# Recognizing an acidic helical face: an antibody Fv against TfoX

The site on competence protein TfoX from Thalassobaculum posed a problem of mixed chemistry. Its helices and loops set carboxylates beside arginines and nonpolar side chains, so a binder had to cover hydrophobic surface while finding partners for the charges it buried.

Target sequence: MARAPKTPPIPPDARAVLGRFETRGPVRSRPMFGGHGVWCDDRFVAIVFRGVLYLKVDGETRPLFEAAGCSPFRMSADRPSRLAFYTLPAGVNAGSDDLEPWLDRALDAAST

Starting antibody Fv: VH: EVQLVESGGGLVQPGGSLRLSCAASGYTFTNYFLHWVRQAPGKGLEWVGYNFPLGGYTNYNEKFKGRFTISSDKSKNTAYLQMNSLRAEDTAVYYCSRFSYSRARMYWGQGTLVTVSS VL: DIQMTQSPSSLSASVGDRVTITCRASQAIRNRLAWYQQKPGKAPKLLIYSASKLKTGVPSRFSGSGSGTDFTLTISSLQPEDFATYYCQEGFKYKATFGQGTKVEIK

The predicted pose of the binder on its target:
């Protein structure tokens, strides 16, 4: 009987960023797509895939992430993803005051 | 320490123009929306619009579209409010502000007075 | 544009009274609602963010409630320093529309 592939744990740096969501509402995660889906206040706000954290975007927030040089989520290097998720800007991490607006933009984008 | 300093207010005749400046310091200017808010004497707060300096994204309260232009200069960490075709009802203290509703981080400048009078 | 309707426009109250101010958004804004206090000649001071979260240093007699379109600021026991004008503000989709304000005066 074949087992489902094990989902690798969320890396410590990604876990620290996701912990900052706790000030906005209850945070939960579950395995999906070979990584993790993350919800805050029952909104799908982030994924972690192959050790990289991606935040949810929509039509209004995508340009903000792109202007900041953030990279889109891709399931493979050769194929674009239909999931609207982007990395954080370079240098923005759990220790940054600048993290907060990016978390808020993910929550705004995840409005269902 | 985050600081926002407005300047450029003064007395102007109806139909005139004026450019306000908001010098920002103490934070990464390009990562935050910078808002303009005004308050006429004895009246309520009125949102004018915002700029997102990275990428030059702007949005306006519909009331001000066509007369007011919001912009910024990333190299100077400064936002601008260009006001044209000024009317007496535009007399107000004009503030710039950096809002965050999810962390209670809010910064206001001291305001700059614009008086539109003959 | 989102419209924010605040009620009442003014009220008179005595020290110790319970004061309730309401704010209605023209469309759902989730919990993206802030409450401010403003005294003459001063910039507005944030009291409540995310509809119900008290800013650090604000007295616990202030509370906020609501989500979606209907929001309430409550002062449980009015103090002399609470006579001021109060504003709600939406923060949905990066806009910042204010209500028209509620002036709270000494009776």
């Amino acid at each position: 009987m074949a087992r489902a592939p094990k989902t690798p744990p969320i890396p410590p740096d990604a876990r620290a960023v996701l912990g900052r969501f706790e000030t906005r509402g209850p945070v939960r995660s579950r395995p999906m797509f070979g990584g993790h889906g993350v919800w805050c206040d029952d909104r799908f706000v982030a994924i972690v895939f192959r050790g990289v954290l991606y935040l949810k975007v929509d039509g209004e927030t995508r340009p903000l992430f792109e202007a900041a040089g953030c990279s889109p989520f891709r399931m493979s290097a050769d194929r674009p993803s239909r999931l609207a998720f982007y990395t954080l800007p370079a240098g923005v991490n759990a220790g940054s005051d600048d993290l907060e607006p990016w978390l808020d933009r993910a929550l705004d984008a995840a409005s269902t | 320490e985050v600081q926002l300093v407005e300047s450029g207010g003064g007395l102007v005749q109806p139909g005139g123009s004026l450019r306000l400046s908001c010098a920002a310091s103490g934070y990464t200017f390009t990562n935050y929306f910078l808002h303009w808010v005004r308050q006429a004497p004895g009246k309520g707060l009125e949102w004018v619009g915002y700029n997102f300096p990275l990428g030059g994204y702007t949005n306006y309260n519909e009331k001000f579209k066509g007369r007011f232009t919001i912009s910024s200069d990333k190299s100077k960490n400064t936002a601008y409010l260009q006001m044209n075709s000024l009317r007496a009802e535009d007399t107000a203290v004009y503030y710039c502000s950096r809002f965050s509703y999810s962390r209670a981080r809010m910064y206001w400048g001291q305001g700059t007075l614009v008086t539109v009078s003959s | 544009d989102i419209q924010m309707t605040q009620s009442p426009s003014s009220l008179s109250a005595s020290v110790g009274d319970r004061v309730t101010i309401t704010c209605r958004a023209s469309q759902a804004i989730r919990n993206r609602l802030a409450w401010y206090q403003q005294k003459p000649g001063k910039a507005p001071k944030l009291l409540i963010y995310s509809a119900s979260k008290l800013k650090t240093g604000v007295p616990s007699r202030f509370s906020g409630s609501g989500s979606g379109t209907d929001f309430t600021l409550t002062i449980s026991s009015l103090q002399p320093e609470d006579f001021a004008t109060y504003y709600c503000q939406e923060g949905f989709k990066y806009k910042a529309t204010f209500g028209q304000g509620t002036k709270v005066e000494i009776k």

Residues are numbered sequentially along each chain. All structures and outcomes here reflect a prediction model's view of the interface, not laboratory measurements. Each round mutated the running best, and its mutations were carried forward only if they improved on it.

## Round 1: heavy-chain p.Arg105Tyr

The predicted grip of the p.Arg105Tyr variant loosened sharply. This CDR-H3 arginine had formed a salt bridge with target Asp97, whereas the tyrosine variant could not be placed reliably. Either the lost charge or the added ring may have been responsible.

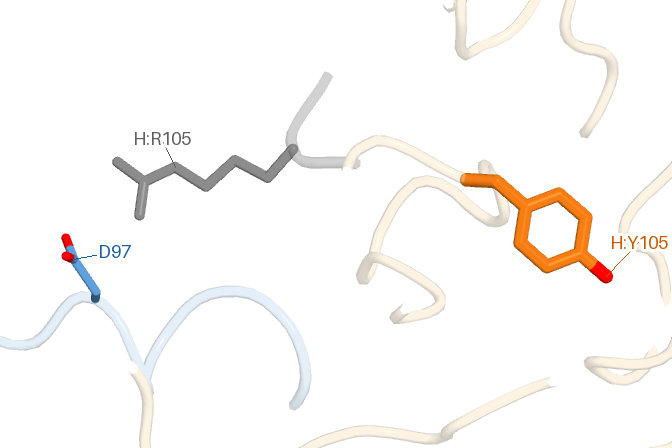
Heavy-chain p.Arg105Tyr overlaid on the earlier pose near target Asp97, with the old side chain gray, the new one orange and target residues blue. Dashes in these pictures mark polar contacts in a single prediction; the text counts only contacts that most of the models share.

## Round 2: heavy-chain p.Asn31Leu

Predicted affinity after p.Asn31Leu stood far above that of the running best, and the mutation was kept. In CDR-H1, asparagine had hydrogen-bonded to target Asp98. Leucine lay against that residue instead and retained the backbone hydrogen bond to target Arg105. Nonpolar coverage apparently outweighed the lost polar contact.

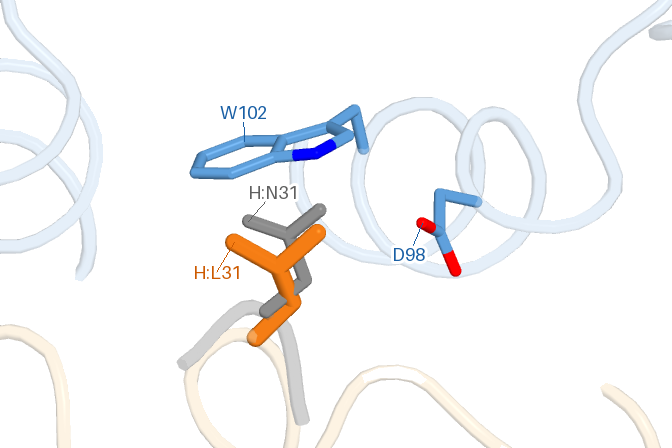
Heavy-chain p.Asn31Leu with target Asp98 and Trp102.

## Round 3: heavy-chain p.Phe33Tyr

The p.Phe33Tyr variant gave a large predicted loss of affinity. The CDR-H1 phenylalanine had rested against target Leu64, and with tyrosine no dependable complex emerged. A hydroxyl is costly to bury without a partner, which may explain its poor fit beside a leucine.

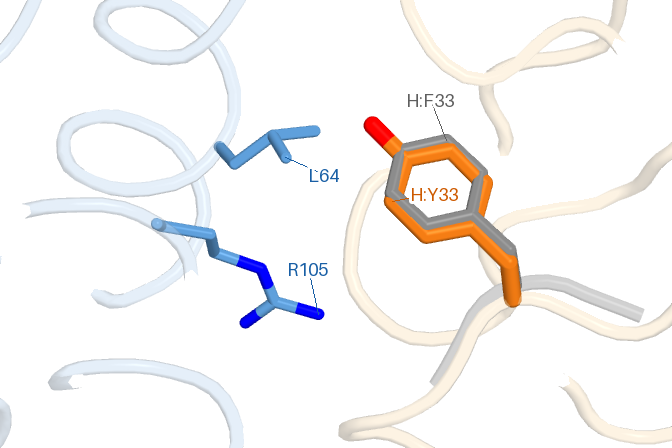
Heavy-chain p.Phe33Tyr with target Leu64 and Arg105.

## Round 4: heavy-chain p.Ser102Asn/p.Arg105Glu

With p.Ser102Asn/p.Arg105Glu, binding was predicted to improve, and both CDR-H3 mutations were retained. Serine had hydrogen-bonded to target Asp104. The longer asparagine lay against that residue and bonded to its backbone and to target Asp108, while heavy-chain Arg103 gained a salt bridge with Asp104.

Heavy-chain position 105 had no steady contact before or after, so its positive charge seemed dispensable. The asparagine network was a plausible source of the gain, but neither mutation was tested alone.

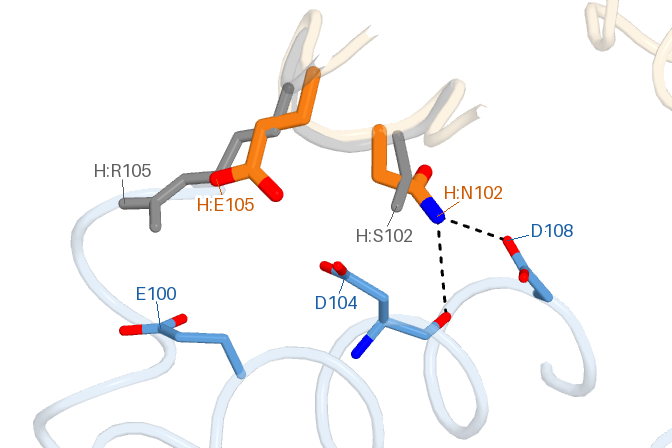
Heavy-chain p.Ser102Asn/p.Arg105Glu with target Glu100, Asp104 and Asp108.

## Round 5: heavy-chain p.Phe52Ile/p.Tyr57Lys/p.Arg103Ser

Set against the running best, this variant was computed to bind far more weakly. In CDR-H2, Phe52 had contacted target Leu64, and Tyr57 had covered target Pro63, Leu64 and Ala67. In CDR-H3, Arg103 had paired with target Asp104. No trustworthy pose remained to show which replacement mattered.

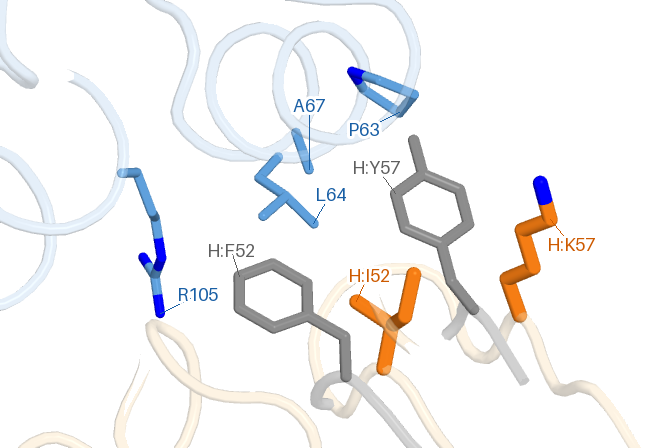
Heavy-chain p.Tyr57Lys/p.Phe52Ile overlaid on the earlier pose near target Pro63, Leu64, Ala67 and Arg105.

## Round 6: heavy-chain p.Arg103Ser

In the model, p.Arg103Ser alone bound less strongly than the running best. Arginine had lain along target Arg24 and Glu100 and bridged to Asp104. Serine made no lasting contact, and heavy-chain Asn102 lost its bond to target Asp108. The arginine's reach and charge seemed worth any repulsion from Arg24.

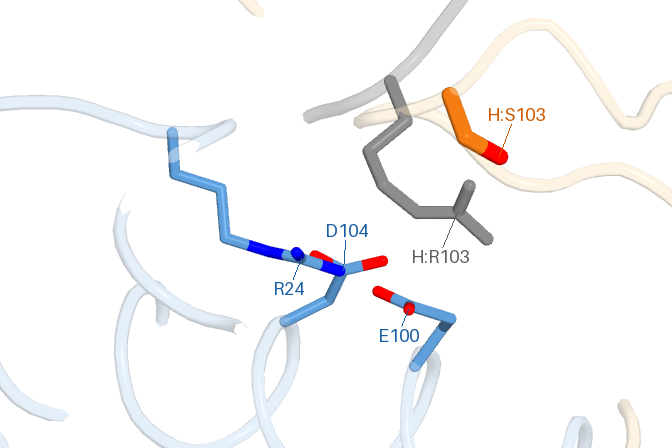
Heavy-chain p.Arg103Ser with target Arg24, Glu100 and Asp104.

## Round 7: heavy-chain p.Phe33Tyr/p.Tyr57Lys and light-chain p.Arg30Ser

The modelled grip of this variant loosened. Heavy-chain Tyr33 still met target Leu64, and Lys57 traded the tyrosine's contacts with target Pro63 and Ala67 for a salt bridge with Glu60. In CDR-L1, Ser30 hydrogen-bonded to target Arg43, whereas arginine had bonded to the target Asp108 backbone. Given round 3, Tyr33 was the likeliest liability.

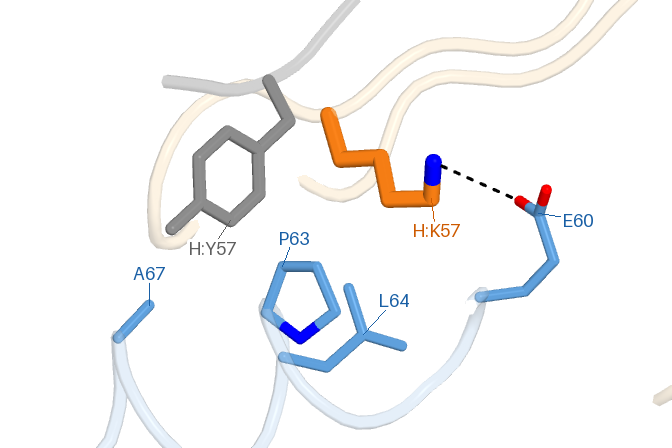
Heavy-chain p.Tyr57Lys with target Glu60, Pro63, Leu64 and Ala67.

## Round 8: heavy-chain p.Phe33Lys/p.Asn102Ser

Expected affinity after p.Phe33Lys/p.Asn102Ser fell far below that of the running best, and the binding mode was uncertain. The mutations put a charge in place of the ring beside target Leu64 and shortened the side chain spanning target Asp104 and Asp108. Either could have been costly.

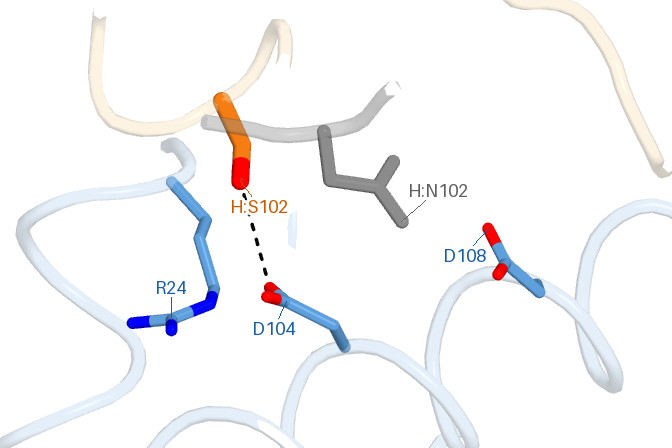
Heavy-chain p.Asn102Ser with target Arg24, Asp104 and Asp108.

## Round 9: heavy-chain p.Tyr32His and light-chain p.Arg30Met

This pair brought a large predicted loss of affinity. The pose shifted, with CDR-H1 position 32 moving from target Pro101 to Asp98. Light-chain Met30 met target Arg43 and Leu107 in place of the arginine's bond to the Asp108 backbone. Heavy-chain Thr28 and Leu31 lost their hold on target Asp98, suggesting that CDR-H1 had been unseated.

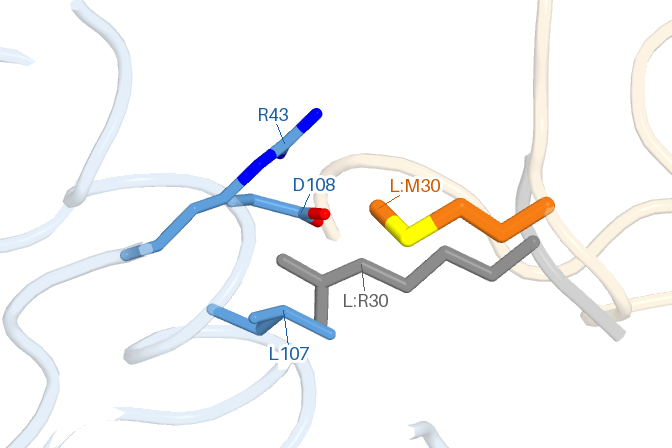
Light-chain p.Arg30Met with target Arg43, Leu107 and Asp108, the old binder overlaid on the new pose.

## Round 10: heavy-chain p.Tyr32His and light-chain p.Arg32Phe

Were these mutations made, binding would probably be severely compromised. Histidine preserved the tyrosine's contact with target Pro101. In CDR-L1, however, phenylalanine only grazed target Asp108, where arginine had supplied a salt bridge and a bond to the backbone. Losing that charge pair was a plausible cause, although His32 also featured in the preceding loss.

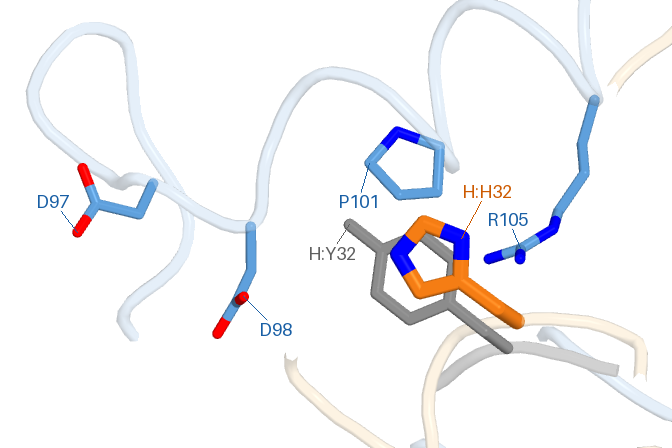
Heavy-chain p.Tyr32His with target Asp97, Asp98, Pro101 and Arg105.

## Round 11: heavy-chain p.Phe33Tyr/p.Asn102Leu/p.Arg103Lys

Compared with the running best, this variant's predicted binding was far inferior, and its position was unresolved. Leucine could not reproduce the asparagine's hydrogen bonds to target Asp104 and Asp108, and lysine kept the arginine's charge without its broad guanidinium group. With Tyr33 also present, the loss could not be apportioned.

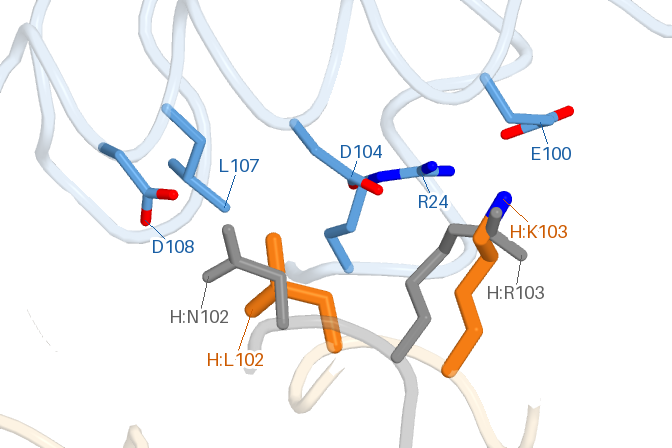
Heavy-chain p.Arg103Lys/p.Asn102Leu with target Arg24, Glu100, Asp104, Leu107 and Asp108.

## Round 12: heavy-chain p.Phe52Ile/p.Tyr57Lys and light-chain p.Arg30Ser

This variant appeared in the model to bind more strongly than the running best, and all three mutations were carried forward. Heavy-chain Ile52 maintained contact with target Leu64, while neighboring Leu54 gained contacts with target Leu64 and Trp102. Lys57 left the target Pro63 patch for a salt bridge and a backbone bond with Glu60. Light-chain Ser30 exchanged the bond to target Asp108 for bonds to Arg43 and the Ser111 backbone.

Better charge matching may have helped, though no mutation was isolated. Unlike the related variants of rounds 5 and 7, this one preserved both heavy-chain Phe33 and Arg103.

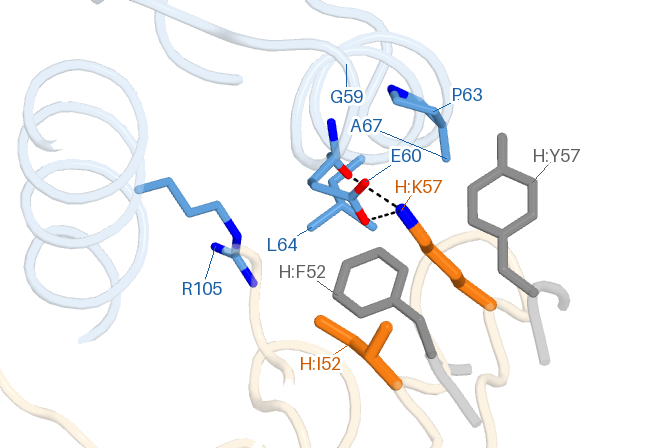
Heavy-chain p.Tyr57Lys/p.Phe52Ile with target Glu60, Pro63, Leu64 and Ala67.

## Round 13: heavy-chain p.Lys57Tyr/p.Arg103Glu

The computed grip of this variant loosened greatly, and no credible pose was found. Lysine had paired with target Glu60, and arginine with target Glu100 and Asp104. Tyrosine had served earlier at position 57, so a glutamate facing these acids was the stronger suspect.

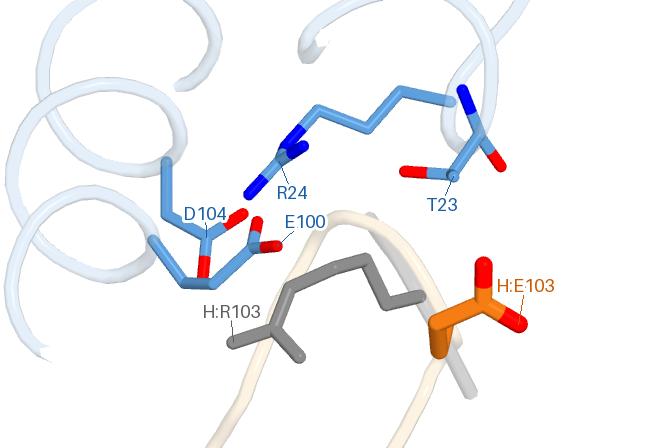
Heavy-chain p.Arg103Glu overlaid on the earlier pose near target Arg24, Glu100 and Asp104.

## Round 14: light-chain p.Phe92Gly/p.Tyr94Glu

Predicted affinity after these CDR-L3 mutations stood far below that of the running best. Glycine gave up the phenylalanine's contact with target Thr112. Tyrosine had lain against target Glu60, Thr61 and Asp108, hydrogen-bonding to the last, whereas glutamate brought a like charge close to Glu60. Lost packing and repulsion may both have contributed.

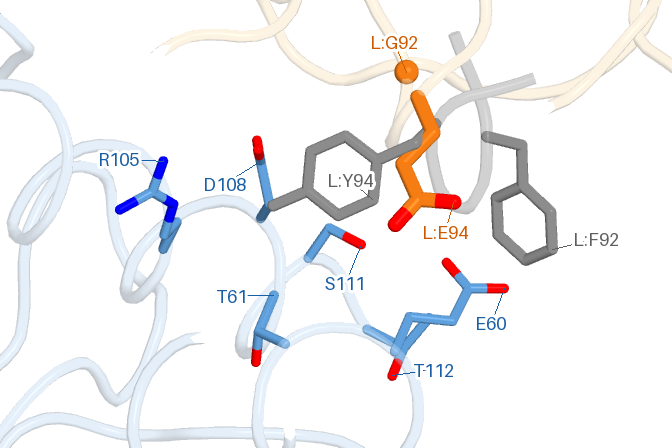
Light-chain p.Tyr94Glu/p.Phe92Gly with target Glu60, Thr61, Asp108 and Thr112.

## Round 15: heavy-chain p.Leu54Arg/p.Gly55Asn/p.Arg103Lys

These mutations yielded a steep predicted loss of affinity and no reliable placement. In CDR-H2, Leu54 had nestled among target Leu64, Ala67, Ala68 and Trp102, while Gly55 had skimmed Ala67. Larger polar residues probably suited that patch poorly, but Lys103 may also have disturbed the bridges to target Glu100 and Asp104.

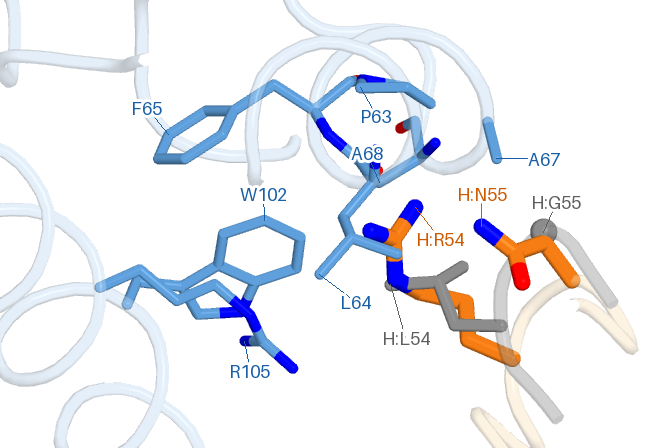
Heavy-chain p.Leu54Arg/p.Gly55Asn overlaid on the earlier pose near target Leu64, Ala67, Ala68 and Trp102.

## Round 16: heavy-chain p.Lys57Tyr/p.Ser100Gly

With p.Lys57Tyr/p.Ser100Gly, binding was expected to be badly compromised, and the complex was poorly defined. The mutations removed the charge paired with target Glu60 and a CDR-H3 hydroxyl bonded to target Asp104. Glycine may also have made the loop more flexible, but the effects could not be separated.

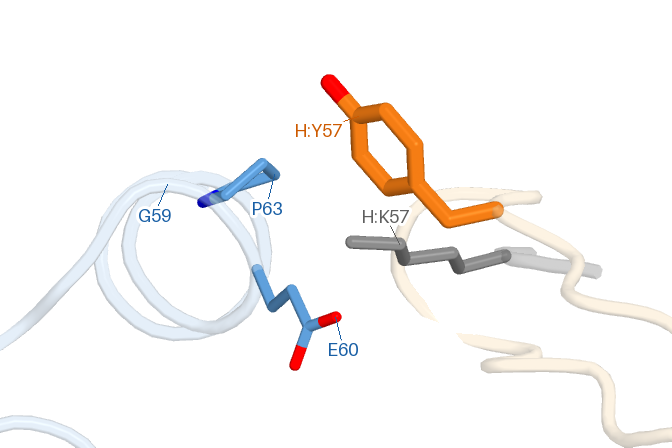
Heavy-chain p.Lys57Tyr with target Gly59, Glu60 and Pro63.

## Round 17: heavy-chain p.Phe33Tyr/p.Lys57Ile/p.Arg103Ser

Set against the running best, this variant's modelled binding was inferior. Tyr33 only brushed target Thr61 and Leu64, Ile57 swapped the salt bridge with target Glu60 for contact with Pro63 and Leu64, and Ser103 lost the bridges to target Glu100 and Asp104. The result agreed with the separate losses for Tyr33 and Ser103, leaving the isoleucine's contribution unknown.

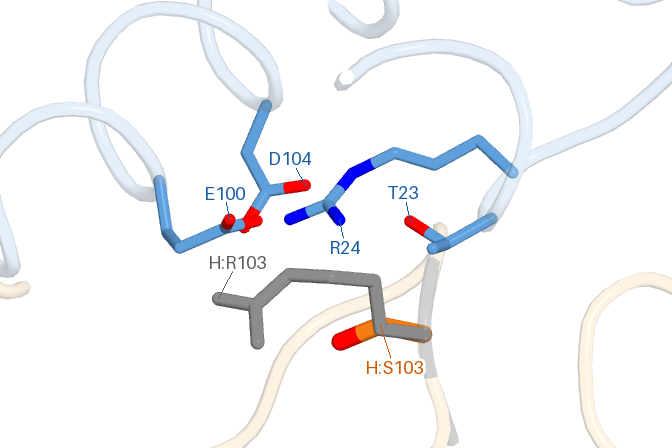
Heavy-chain p.Arg103Ser with target Arg24, Glu100 and Asp104.

## What the target asked of a binder

The best design came from round 12. It combined heavy-chain p.Asn31Leu/p.Phe52Ile/p.Tyr57Lys/p.Ser102Asn/p.Arg105Glu with light-chain p.Arg30Ser, and was predicted to bind far better than the start, through a confidently modelled interface.

Final sequence: VH: EVQLVESGGGLVQPGGSLRLSCAASGYTFTLYFLHWVRQAPGKGLEWVGYNIPLGGKTNYNEKFKGRFTISSDKSKNTAYLQMNSLRAEDTAVYYCSRFSYNRAEMYWGQGTLVTVSS VL: DIQMTQSPSSLSASVGDRVTITCRASQAISNRLAWYQQKPGKAPKLLIYSASKLKTGVPSRFSGSGSGTDFTLTISSLQPEDFATYYCQEGFKYKATFGQGTKVEIK

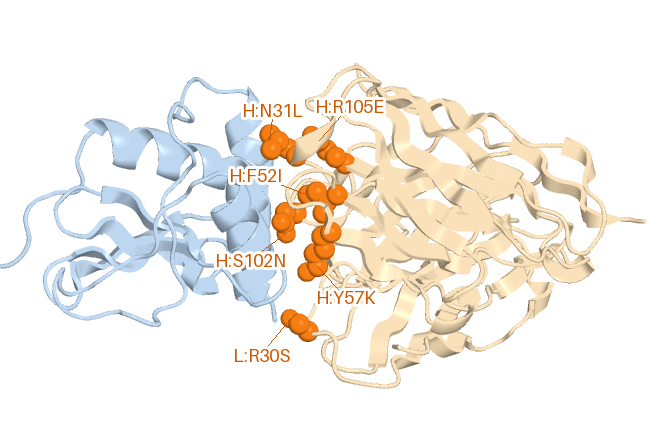
The final complex, with the target pale blue, the binder pale orange and side chains that differ from the start as orange spheres.

The predictions favored nonpolar heavy-chain side chains over the target's helices: Leu31 against Asp98, Pro101 and Trp102, and Phe33, Ile52 and Leu54 around Leu64. For the target's acids, they favored cations and hydrogen-bond donors. Heavy-chain Lys57 met Glu60, Arg103 met Glu100 and Asp104, and Ser100 and Asn102 bonded to Asp104. Target Asp108 was held by heavy-chain Asn102 and light-chain Arg32 and Tyr94, while the small, neutral light-chain Ser30 faced target Arg43.

The clearest evidence supported leucine at heavy-chain 31, phenylalanine at 33 and arginine at 103, and argued against tyrosine at 105. The other preferences rested on combined mutations. More tentatively, then, the predictions disfavored charges in the patch around target Leu64, carboxylates facing the target's acids, histidine at heavy-chain 32 and removal of the CDR-L3 aromatic rings.